A binder at this site on a Lactobacillaceae phosphoribosyltransferase had to cover a largely helical patch of aromatic and aliphatic side chains while accommodating the arginines and aspartates scattered among them. All the structures and binding effects described here were computed, and none was measured.

The target sequence: MCLDCQRWQRTKQLLHNQALYRYKTPAMVDFFERYKFHGDYRLRWVFAATYQKLVRQYPRRQWLYVPIPVDKETFANRGFNQVVGLCPELRLTNCLRVIQTKGRIKQSHKNRIERLQTPQPFALNATVDLHNKQIVLLDDIYTTGQTLYHAQAVLVAAGARVVRAVTLAR

The starting design, a 76-residue minibinder: MRSRREILYARLEAILDFLEYLVEQGQEESEEFRAIVALYKDAAKEYNKLPPKVYKFPDPSEDRAEIVAIIKRRLR

The binder's first helix laid Ile7, Ala10 and Arg11 against target Trp45, Ile15 against target Val46, and Phe18 against target Asp30, Phe31 and Leu43. Its second helix brought Ile36 and Leu39 onto target Phe47. Each mutant was made from the running best and compared with it.

The first swap, A35R, replaced a second-helix alanine that had no lasting contact with the target. For predicted binding, it was highly beneficial, and the mutant became the running best. The arginine hydrogen-bonded to the backbone of target Leu20 and lay against target Tyr21, so its length probably gave the binder a hold on a loop that alanine could not reach.

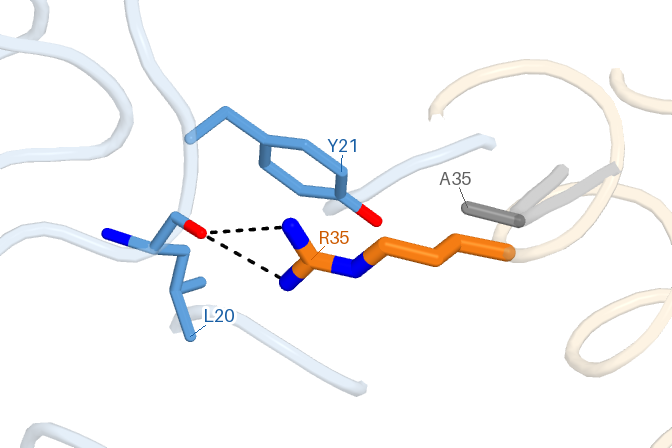
A35R beside target Leu20 and Tyr21, with the old side chain in gray, the new one in orange and target residues in blue. The close-ups each come from a single predicted structure, whose polar contacts are dashed; the description keeps to bonds found in a majority of the models.

V37A trimmed another second-helix residue that made no consistent target contact. The binder with this swap was expected to bind far less avidly than the running best, and valine stayed. The mutant could not be placed reliably on the target. Perhaps the valine supported the binder's own helical packing, which would matter even without a direct contact.

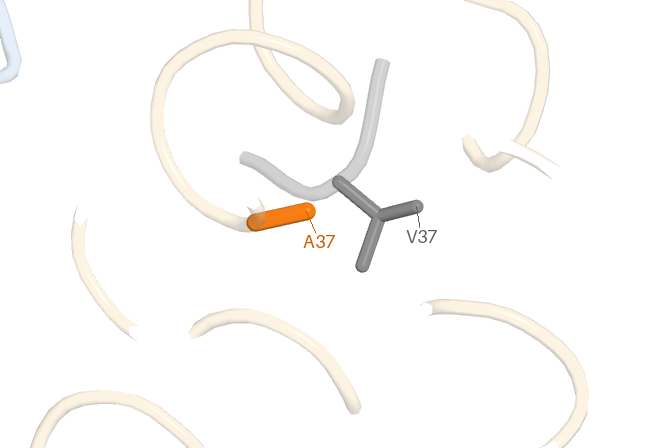
V37A, with no target residue near enough to draw.

V68I added one carbon to a third-helix side chain lying away from the target. The variant was predicted to keep about the affinity of the running best and was not carried forward. Isoleucine found no target partner either, and the fold apparently accommodated so conservative a change.

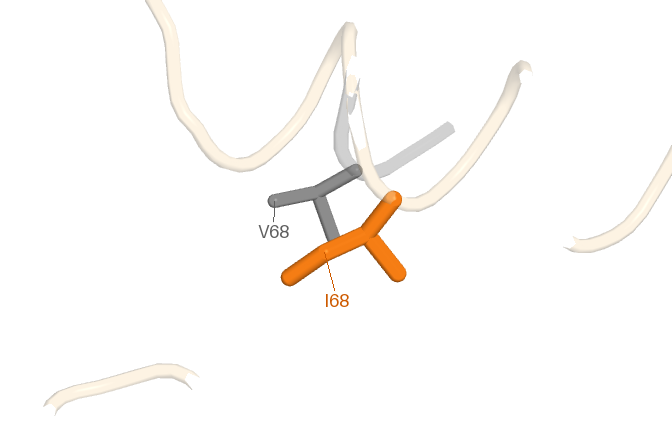
V68I, with no target residue in drawing range.

R11L replaced a first-helix arginine that rested on target Trp45 and hydrogen-bonded to target Thr50. For this binder, the swap severely hindered modelled binding and was discarded. No dependable bound arrangement emerged. Arginine offers a long aliphatic stem with a polar tip, and leucine presumably could not replace that combination of reach and hydrogen bonding.

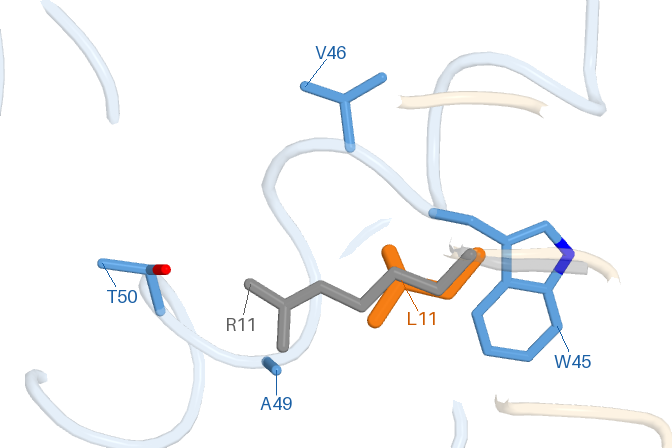
R11L laid onto the earlier design's pose, with target Trp45, Val46, Ala49 and Thr50.

E32M changed a second-helix glutamate that sat against target Thr25 and Ala27. In predicted binding, the variant was improved, and it became the running best. Methionine kept the contact with target Ala27 and reached target Tyr21 and Met28, although binder Arg35 lost its hydrogen bond to the target backbone. A flexible, uncharged side chain probably suited this fairly nonpolar surface well enough to outweigh that loss.

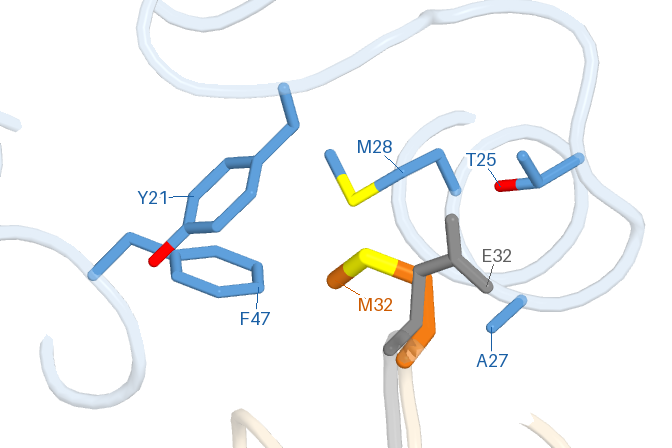
E32M among target Tyr21, Thr25, Ala27, Met28 and Phe47.

L39K put a lysine in place of the second-helix leucine that leaned on target Phe47. The prediction: a much worse binder, so leucine stayed. The complex had no convincing geometry from which to read new contacts. The likely cost was trading hydrophobic packing on the ring for a charge that preferred water.

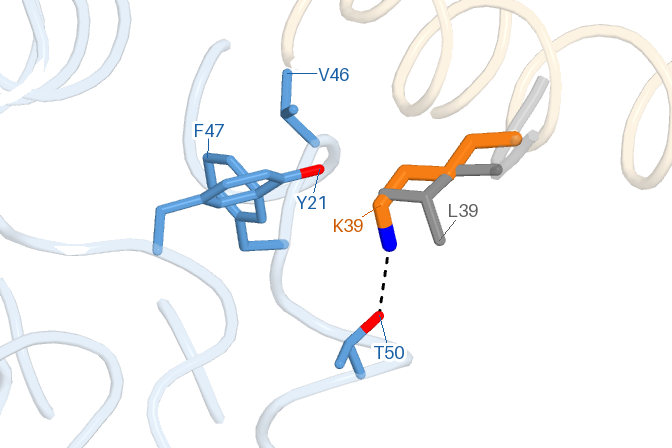
L39K near target Tyr21, Val46, Phe47 and Thr50.

A10W greatly enlarged a first-helix residue that touched target Trp45. For computed binding, the swap was very harmful, and it was dropped. The new tryptophan still touched Trp45, so the contacts alone did not explain the loss. A broad, rigid ring may have been hard to fit beside the target's own.

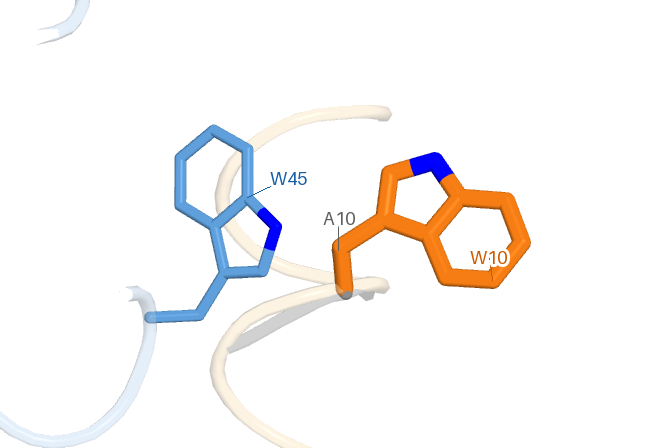
A10W next to target Trp45.

D17S removed a first-helix aspartate that formed a salt bridge with target Arg34 but also lay near the like charge of target Asp40. The mutant was expected to bind about as avidly as the running best, and aspartate was retained. Serine made no persistent target contact. Losing an attraction and a repulsion together may have roughly cancelled out.

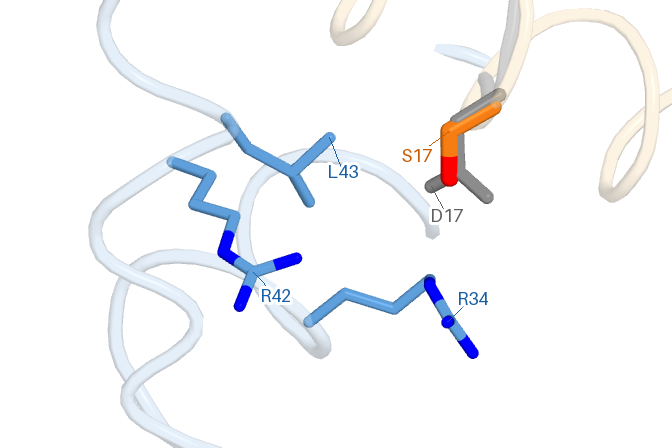
D17S with target Arg34, Arg42 and Leu43.

I67K placed a charge on the third helix, where isoleucine had not engaged the target. The variant was predicted to gain affinity and became the running best. Lysine did not engage the target either, but binder Ala14 now met target Trp45, and binder Phe18 met target Val46. The benefit seemed indirect, perhaps a small adjustment in how the helices sat.

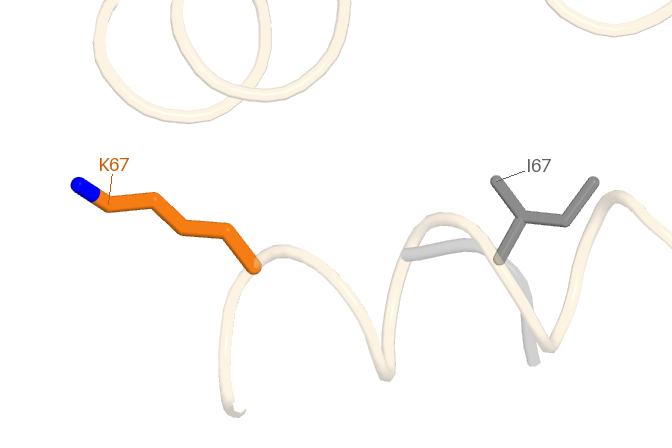
I67K with the old binder laid onto the new pose and no target residue close enough to show.

A10R returned to the binder alanine beside target Trp45. For this binder, the swap was essentially neutral in modelled binding and was not kept. Arginine also lay against Trp45. Length was evidently tolerable here, possibly because a flexible chain could bend toward solvent where tryptophan could not.

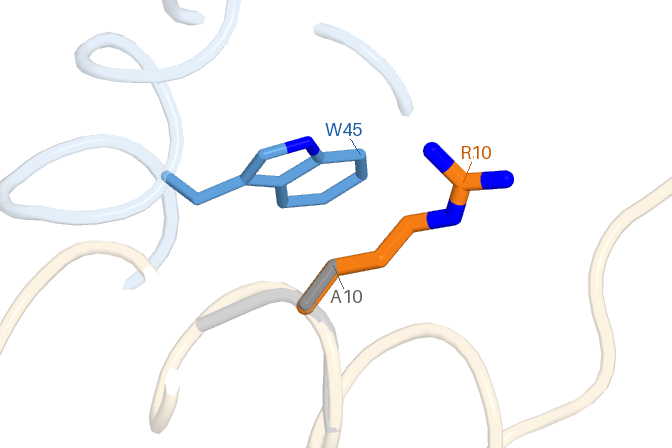
A10R alongside target Trp45.

M32E restored the original glutamate in place of the methionine touching target Tyr21, Ala27 and Met28. Predicted binding was impaired, so methionine stayed. Glutamate settled back on target Thr25 and Ala27, and binder Arg35 regained its hydrogen bond to target Leu20, while binder Phe18 lost contact with target Asp30. This again suggested that methionine's packing was worth more than the hydrogen bond.

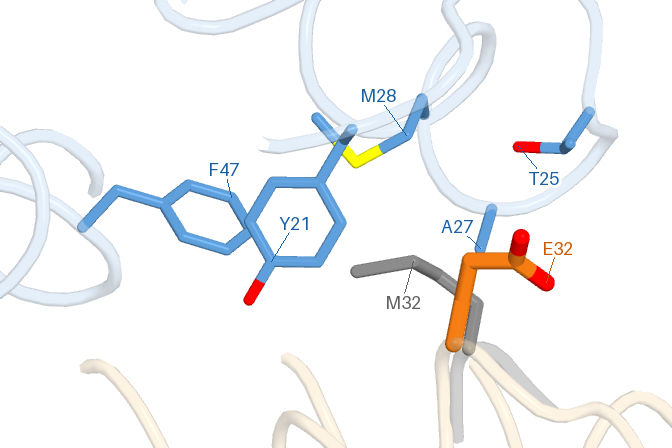
M32E with target Tyr21, Thr25, Ala27, Met28 and Phe47.

E13V replaced a first-helix glutamate that had no regular partner on the target. The computed result: no appreciable change in binding, and the running best stood. Valine also stayed clear of the target, which probably explained why neither charge nor shape mattered much.

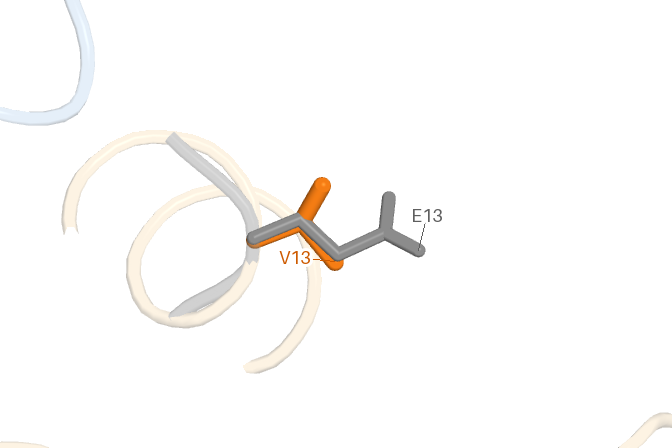
E13V, with no target residue close enough to appear.

A14T added a hydroxyl and a methyl to the first-helix alanine that now met target Trp45. For predicted binding, the swap was strongly detrimental, and alanine was kept. Threonine touched both Leu43 and Trp45 of the target, but binder Arg2 came off target Trp45 and binder Phe18 came off target Asp30. The branched side chain may have wedged into a tight space and displaced the helix.

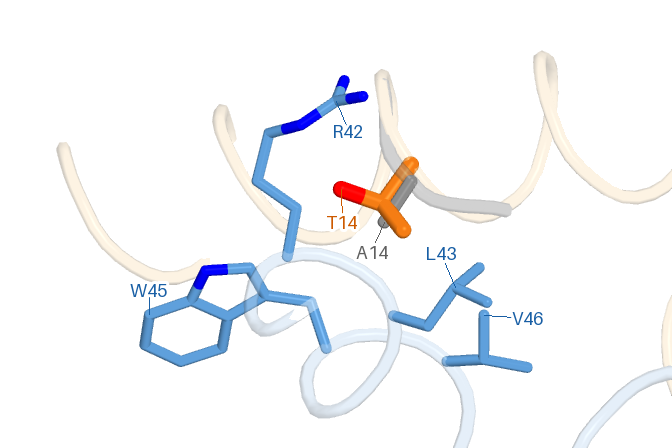
A14T beside target Arg42, Leu43, Trp45 and Val46.

M32I put a shorter, branched side chain where methionine contacted target Tyr21, Ala27 and Met28. This binder was expected to bind less avidly than the running best and was set aside. Isoleucine reached the same residues. Elsewhere, binder Gln27, Arg35 and Leu39 gained contacts with target Ala27, Leu20 and Thr50 respectively, while binder Arg2 lost target Trp45. The contacts gave no clear explanation, though methionine's flexibility may have allowed a closer fit.

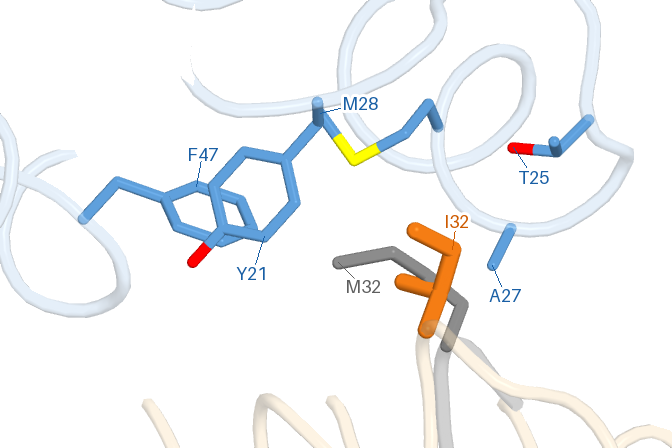
M32I amid target Tyr21, Thr25, Ala27, Met28 and Phe47.

D17E lengthened the binder aspartate that paired with target Arg34 near target Asp40. The variant was predicted to have much the same affinity as the running best and was not adopted. Glutamate paired with target Arg42 instead and remained near Asp40, apparently exchanging one salt bridge for a comparable one.

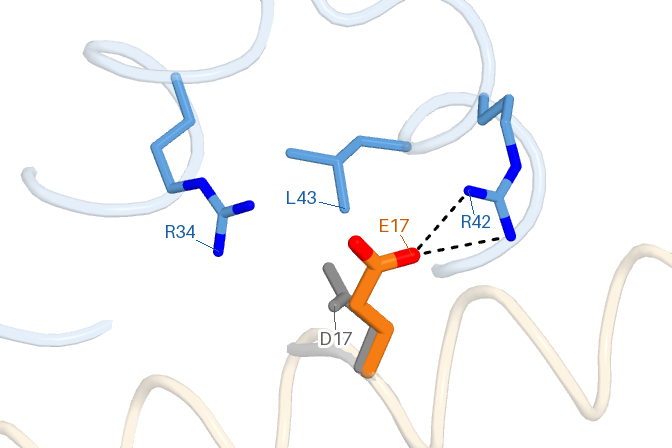
D17E near target Arg34, Arg42 and Leu43.

The best design overall carried A35R+E32M+I67K. Its interface was modelled with confidence, and it was predicted to bind far better than the starting design.

Its sequence: MRSRREILYARLEAILDFLEYLVEQGQEESEMFRRIVALYKDAAKEYNKLPPKVYKFPDPSEDRAEKVAIIKRRLR

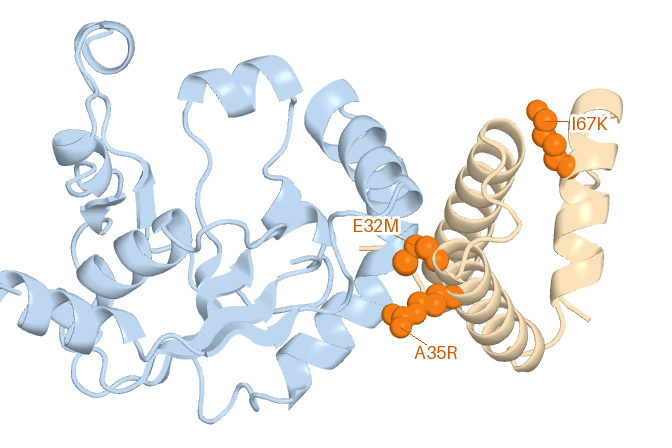
The whole final complex, with the target in pale blue, the binder in pale orange and the side chains that differ from the start as orange spheres.

The predictions favored a binder that fitted closely around target Trp45, Val46 and Phe47. On the binder, that meant arginine's reach at position 11, a small alanine at 14 and a nonpolar leucine at 39. Binder Ile7, Ile15, Phe18 and Ile36 also covered this patch, while binder Tyr21, Leu22 and Gln27 met the target helix bearing Ala27 and Asp30, though none of these was varied. Near target Tyr21, the favored binder residues were a flexible, nonpolar methionine at 32 and arginine at 35, although that arginine kept no firm contact in the final model. Away from the interface, binder Val37 and Lys67 were preferred, and positions 13, 17 and 68 tolerated the swaps tried. The predictions argued against tryptophan at binder position 10, leucine at 11, added bulk at 14, glutamate or isoleucine at 32, a smaller residue at 37, and a positive charge at 39 facing target Phe47.